User: The target is a MarR family transcriptional regulator from Rhodospirillales: MKCAPTTLYAATASGTSPPVLRRSGGPDPRIRSPLVVPEFLPFRFGSIFSKMVFDSTRAPEIYEGLSLRAWRVLALLASYPDITNAEMSALFGMDTATVTRAVAELKSKGLITTNRDPSDRRRVQNRLTDAGAALHDRIAPARIARGRRYEACFTPEELTQLHRLLDKLSRHVDAIFIEEWREERRRAAV
The starting design is a minibinder: MRRRSREEIDRDEYRPYLRALKLMRDFAKKRLRRSSNEEYRRDLREMIRDYERLIRILEELLR

Predicted starting complex, target first:
């Protein structure tokens, strides 16, 4: 199909003249600053994540009565001993209320304990119990196998490159947040 | 306790990032020791330097 000179909602700079819109179908003609969803990384990552989360709910018996959010926290605690609720939120972008509810669920089932960090009493650490570690090890093989199925569309080199690019983006997002906070503090300090 | 100032609230919100940055840096160092792909090793060294810079910035902001 021949591309017209003004294709529908090709990405345009904010504040520029809107692209010529098609007469039938297509985006709402009232939009002057179109966000091109298939090319907008935050929506793309959110969509893929949501699909994988939905897929995880199809076999709930795998989780032996844990909510999916509790499983996610259990898995994180297996990888990052002593991590606090706030540190989990920061490291993985998890909503703090969700982390709190998941931690409460795990505690109520005897799968974790919480203790104050002896070196900093303001930090409340989470730690797996023996039962928590055992449950993790019963669930994890199925999740690991599913993860490999997701990766099966990639060559080994593509998968290596994907991880490199995800690491790059993740640290750049962190840098944006921290550097913007530094700049705000510098302005406030004057 | 007394109400926290705006600065204290901001500090408490960003303090968990310090531990998170240190964990990511340490994982990158571990990956560097195990990787033989030179392009990836170069990216890991850059990542470690970036995290070390952000750690220093955040340590100063949290003092």
């Amino acid at each position: 199909m021949k591309c017209a000179p003004t294709t529908l909602y090709a990405a345009t700079a904010s504040g520029t003249s809107p692209p010529v819109l098609r007469r039938s179908g297509g985006p709402d003609p009232r939009i002057r600053s179109p966000l091109v969803v298939p090319e907008f990384l935050p929506f793309r990552f959110g969509s893929i994540f949501s699909k994988m989360v939905f897929d995880s709910t199809r076999a709930p018996e795998i989780y032996e009565g844990l909510s999916l959010r509790a499983w996610r926290v259990l898995a994180l605690l297996a990888s990052y001993p002593d991590i606090t609720n706030a540190e989990m939120s920061a490291l993985f972008g998890m909503d703090t209320a969700t982390v709190t509810r998941a931690v409460a669920e795990l505690k109520s089932k005897g799968l974790i304990t919480t203790n104050r960090d002896p070196s900093d009493r303001r930090r409340v650490q989470n730690r797996l119990t023996d039962a928590g570690a055992a449950l993790h090890d019963r669930i994890a093989p199925a999740r690991i196998a599913r993860g490999r199925r997701y990766e099966a569309c990639f060559t080994p080199e593509e998968l290596t490159q994907l991880h490199r690019l995800l690491d790059k983006l993740s640290r750049h997002v962190d840098a944006i947040f921290i550097e913007e906070w530094r700049e705000e503090r510098r302005r406030a300090a004057v | 306790m007394r109400r926290r100032s705006r600065e204290e609230i901001d500090r408490d919100e960003y303090r968990p990032y310090l531990r998170a940055l240190k964990l990511m840096r340490d994982f990158a160092k571990k990956r560097l020791r195990r990787s033989s792909n030179e392009e990836y090793r170069r990216d890991l060294r850059e990542m470690i330097r970036d995290y070390e810079r952000l750690i220093r910035i955040l340590e100063e902001l949290l003092r």
Where do they meet?

Model: The binder's first helix lies against target A86, E87, A90 and L91, and its second follows the target helix bearing R164, R171, I178 and R182. Both reach target W181 and R185. All structures and binding effects here are model predictions, so experiments might show something different.

User: What does D43Y do to the binder?

Model: Predicted affinity is essentially unchanged. On the second helix, tyrosine rests against target R164 as aspartate does, and its added hydrogen bond to D167 brings no clear benefit.

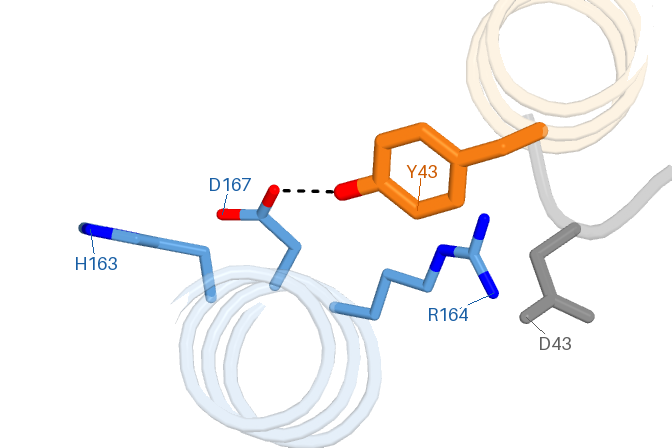
D43Y near target R164 and D167, with the old side chain gray, the new one orange and target residues blue. Here and below, any dashes link polar atoms that lie close in one sampled model; some don't hold up in repeat predictions, and the text doesn't count them.

User: What about P16F with F27V?

Model: The predicted effect is neutral. In the first helix, F16 keeps proline's contact with target A86 but loses E87. Neither side chain at position 27 steadily touches the target.

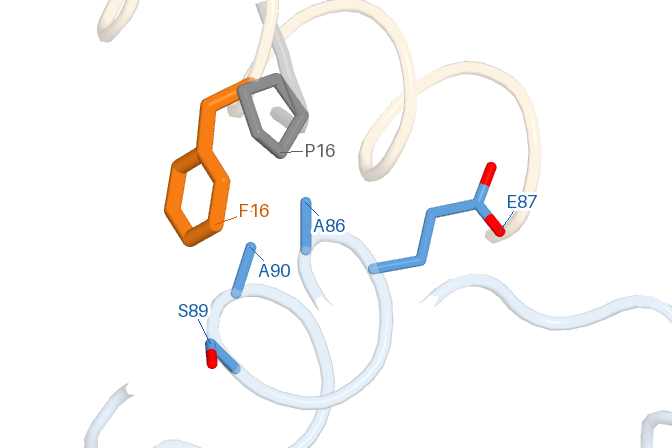
P16F beside target A86 and E87.

User: And E39R?

Model: Predicted binding holds steady. This second-helix glutamate has no stable partner, and arginine only grazes target E157.

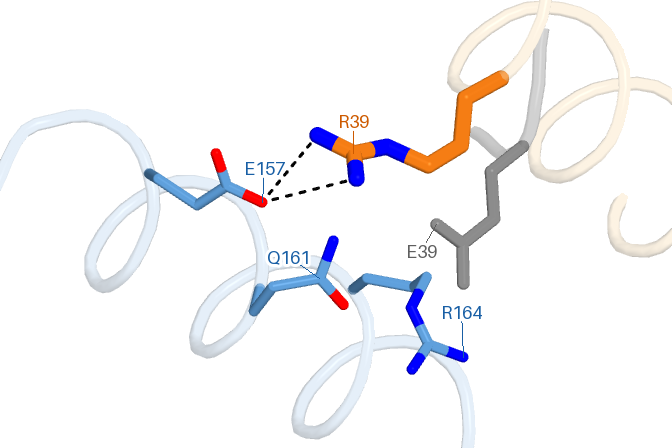
E39R with target E157, Q161 and R164.

User: How does R19M fare?

Model: Predicted affinity stays about level. Methionine still lies against target E87, giving up a salt bridge there but also removing a positive charge near target R123. The two effects may cancel.

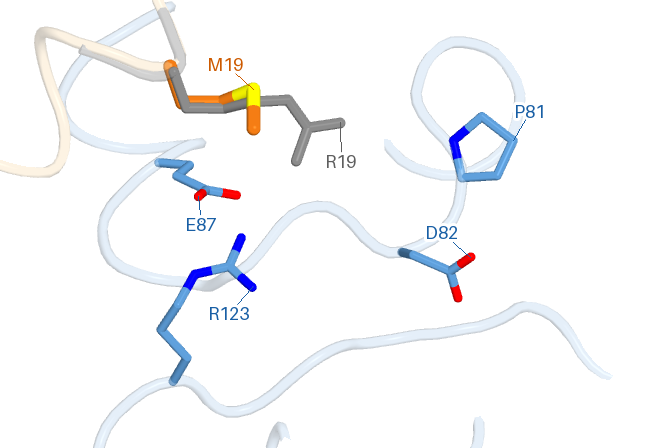
R19M near target E87 and R123.

User: What happens with E39G and D50N?

Model: The pair is predicted to impair binding. Asparagine lacks the charge behind D50's salt bridge to target R171, and glycine can destabilize a helix. Either might matter, but the variant's placement is too uncertain to read new contacts.

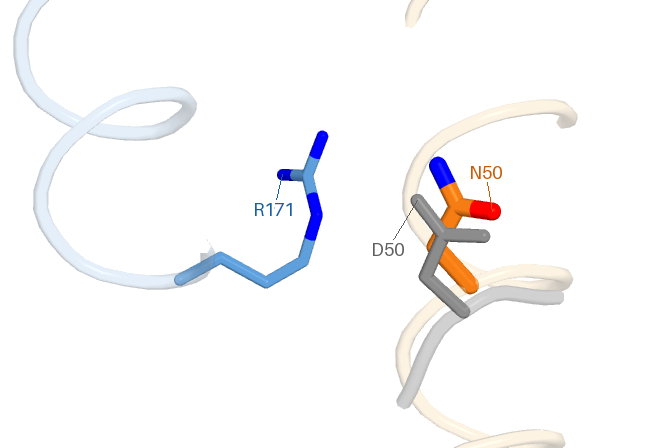
D50N with target R171.

User: And M47A with L54N?

Model: Predicted affinity increases, making this variant the running best. On the second helix, A47 keeps contact with target R171 but lets go of D167, while N54 sits against A175 and I178 as leucine does. Binder D10 replaces E7 as the salt-bridge partner of target R185. Smaller side chains may let the helix settle better, though neither mutation can be credited alone.

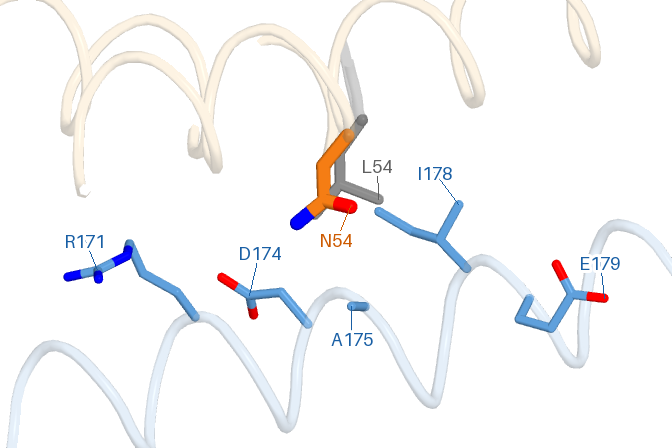
L54N among target R171, A175 and I178.

User: What does P16A do on that background?

Model: The predicted effect is negative. Alanine touches target A86 just as proline does, but binder R6 and D10 lose hold of R185, while D12 pairs with target R122. The first helix may shift, although the local contact does not explain why.

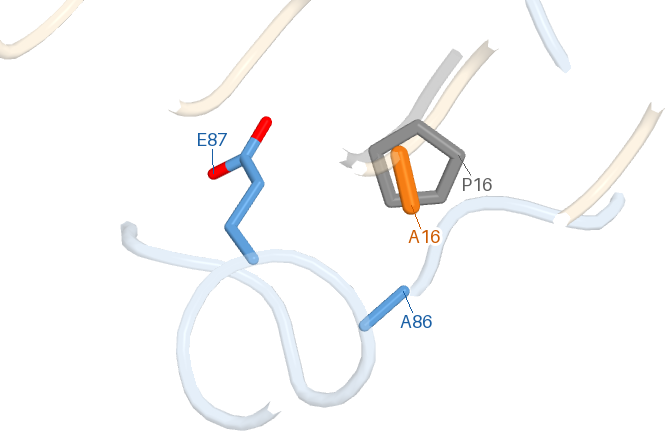
P16A next to target A86 and E87.

User: What about I57Q?

Model: It is predicted to improve binding and joins the running best. Glutamine keeps isoleucine's contact with target R182 and leaves I178, which binder L58 now touches. Binder E60 gains a salt bridge to R182, and N54 a hydrogen bond to the backbone of target R171. A polar side chain plausibly suits this charged neighborhood.

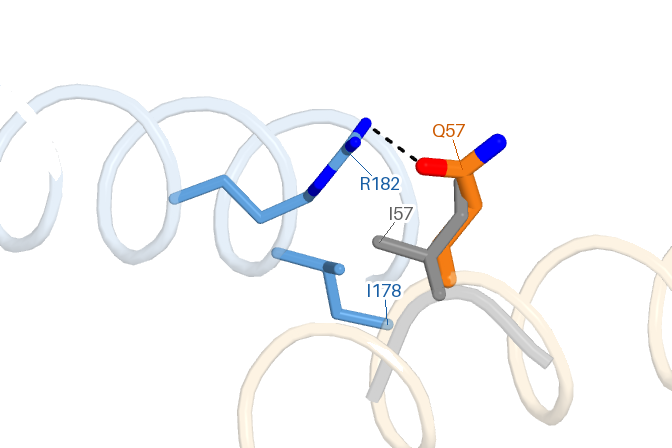
I57Q with target I178 and R182.

User: How about L21F?

Model: Predicted affinity decreases sharply. In the running best, this first-helix leucine rests against target D174. Phenylalanine reaches I178 as well, but binder Y17 loses its packing and hydrogen bond with D174. The bulky ring probably crowds out that interaction.

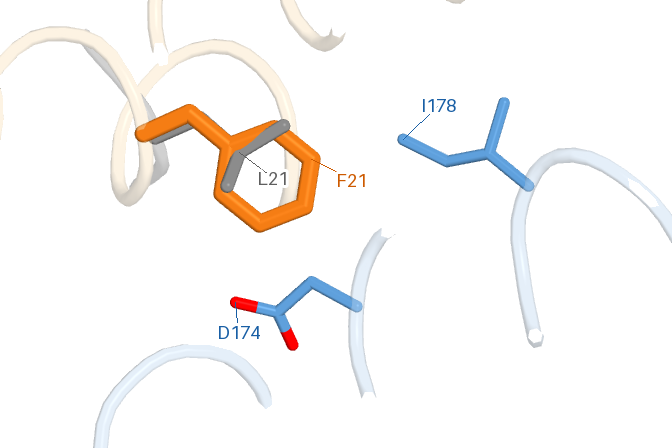
L21F beside target D174 and I178.

User: And M24I with A47Q?

Model: Together they leave predicted binding much the same. I24 retains methionine's contact with target L91, and Q47 retains alanine's with R171. The running best keeps M24 and A47.

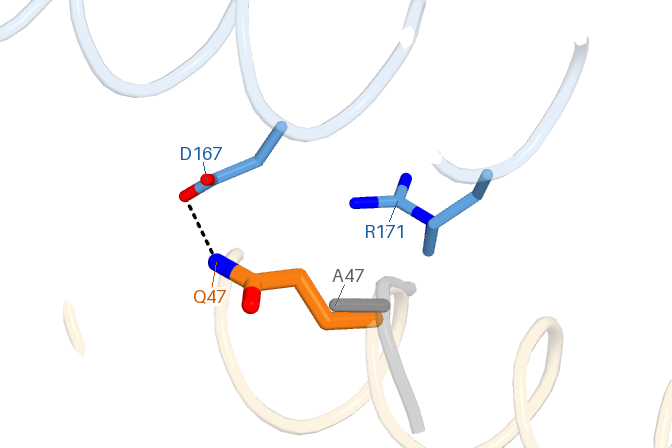
A47Q near target D167 and R171.

User: What does M24K do?

Model: The predicted effect is positive, and K24 is carried forward. Lysine still lies along target L91 and adds a salt bridge to D174, while binder A20 gains contact with target A90. Its carbon chain apparently substitutes for methionine's while its charged tip finds a partner.

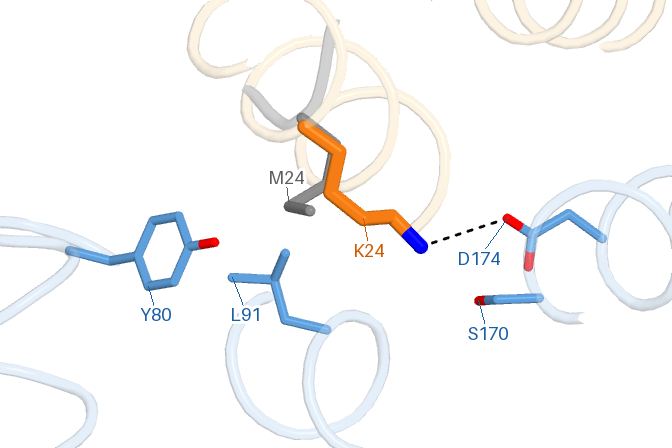
M24K with target L91 and D174.

User: What about R19M in this setting?

Model: There is no appreciable change in predicted affinity. Methionine keeps touching target E87, but loses both the salt bridge and the contact with like-charged R123, suggesting the same trade as before.

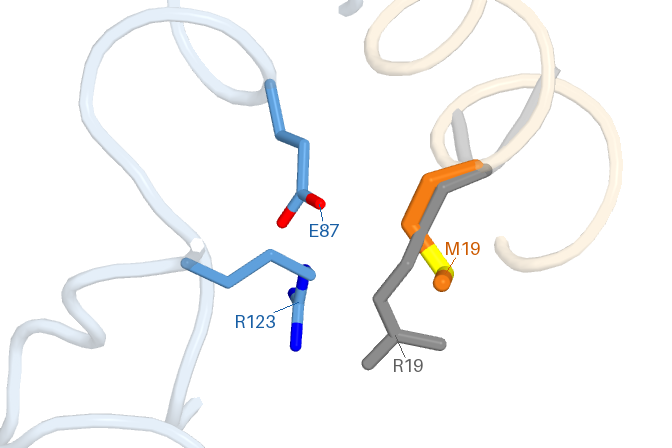
R19M alongside target E87 and R123.

User: And R6Q?

Model: The predicted effect is negligible. Near the binder's N-terminus, glutamine preserves the contact with target R185 and removes a like-charge pairing, which evidently costs little.

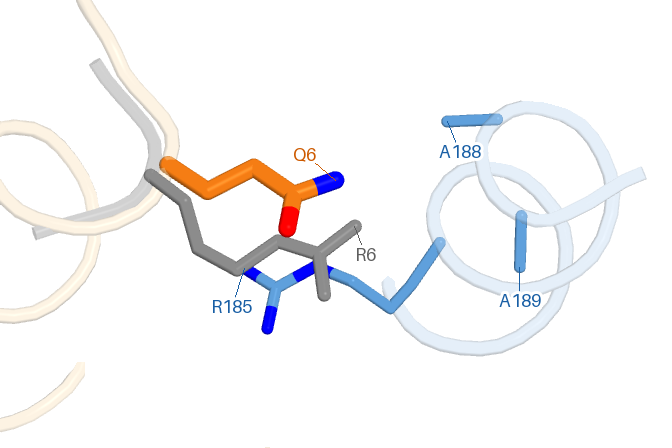
R6Q near target R185.

User: How do D10E and D50N fare together?

Model: Predicted affinity decreases. E10 keeps its charge but loses aspartate's salt bridge to target R185. N50 still touches target R171, without the salt bridge. Both variants containing D50N fare worse, which hints that this charge matters, but neither isolates it.

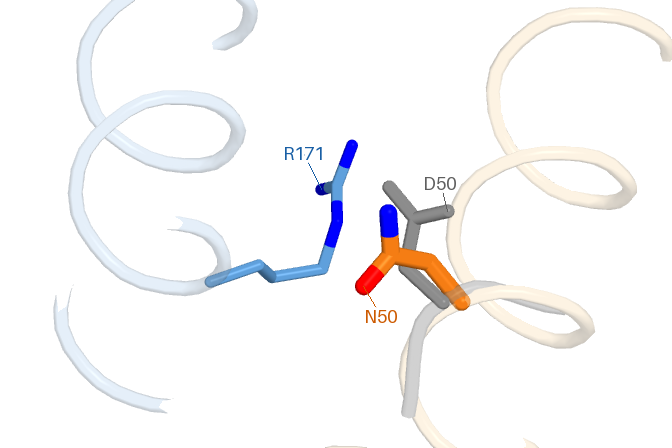
D50N beside target R171.

User: What about E39D?

Model: Binding is predicted to stay about the same. Neither acidic side chain makes lasting contact with the target.

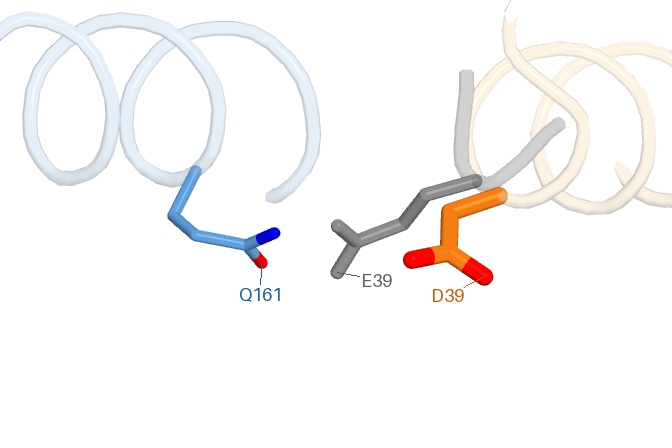
E39D with target Q161.

User: And L21K with E60V?

Model: This combination is predicted to impair binding. K21 adds a salt bridge to leucine's contact with target D174, but V60 loses glutamate's bridge to R182. Binder N54 also loses its hydrogen bond to R171 and its contact with A175. The losses may outweigh the gain, though the mutations' effects cannot be separated.

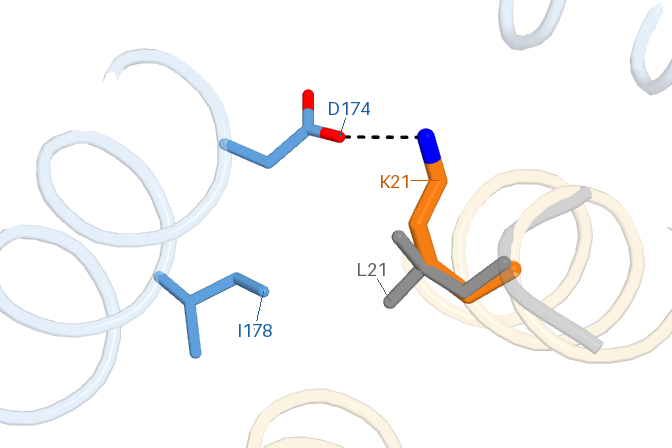
L21K near target D174 and I178.

User: What does K24R do?

Model: Predicted affinity is comparable, so lysine stays. Arginine preserves the packing on target L91 and the salt bridge to D174. Its extra hydrogen bonds to the A90 and L91 backbone offer no evident advantage.

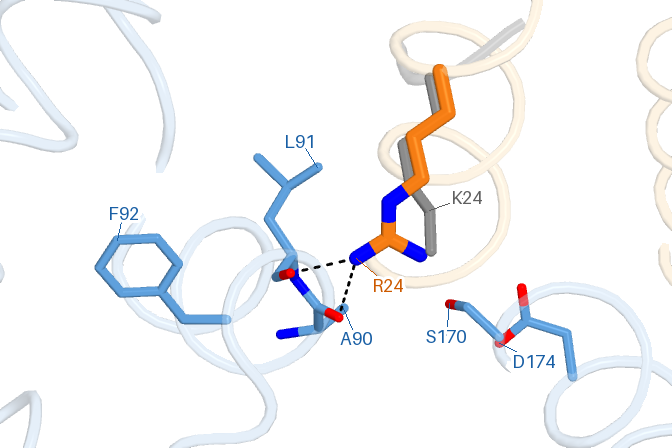
K24R among target A90, L91 and D174.

User: Which design is best overall?

Model: The one carrying M24K, M47A, L54N and I57Q, which has a confidently modelled interface and a large predicted improvement in binding over the start. Its sequence is: MRRRSREEIDRDEYRPYLRALKLKRDFAKKRLRRSSNEEYRRDLREAIRDYERNIRQLEELLR

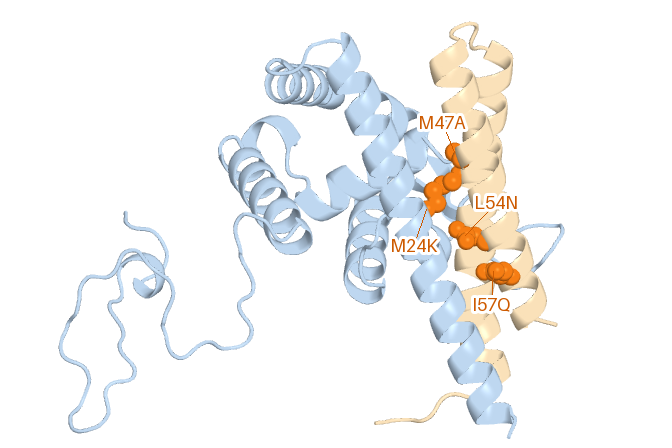
The final complex, with the target pale blue, the binder pale orange and side chains that differ from the start as orange spheres.

User: What does this target want from a binder?

Model: The predictions favor nonpolar packing bordered by well-placed polar and charged groups. Binder P16 and A20 cover the target patch from A86 to L91, while Y14, Y17, L58 and L61 gather around W181. Around target D174, they favor a long, positive side chain at binder position 24, tyrosine's hydrogen bond from 17 and leucine at 21.

On the second helix, they favor glutamine at 57 and asparagine at 54, the latter tested only with a change at 47, where alanine suffices. Acidic D10, D50 and E60 meet target R185, R171 and R182 and seem worth keeping, although each is changed only in a paired variant.

Positions 6, 19, 39 and 43 tolerate some substitution. The predictions argue against alanine at 16 and especially phenylalanine at 21, where an added contact appears to displace a more useful one.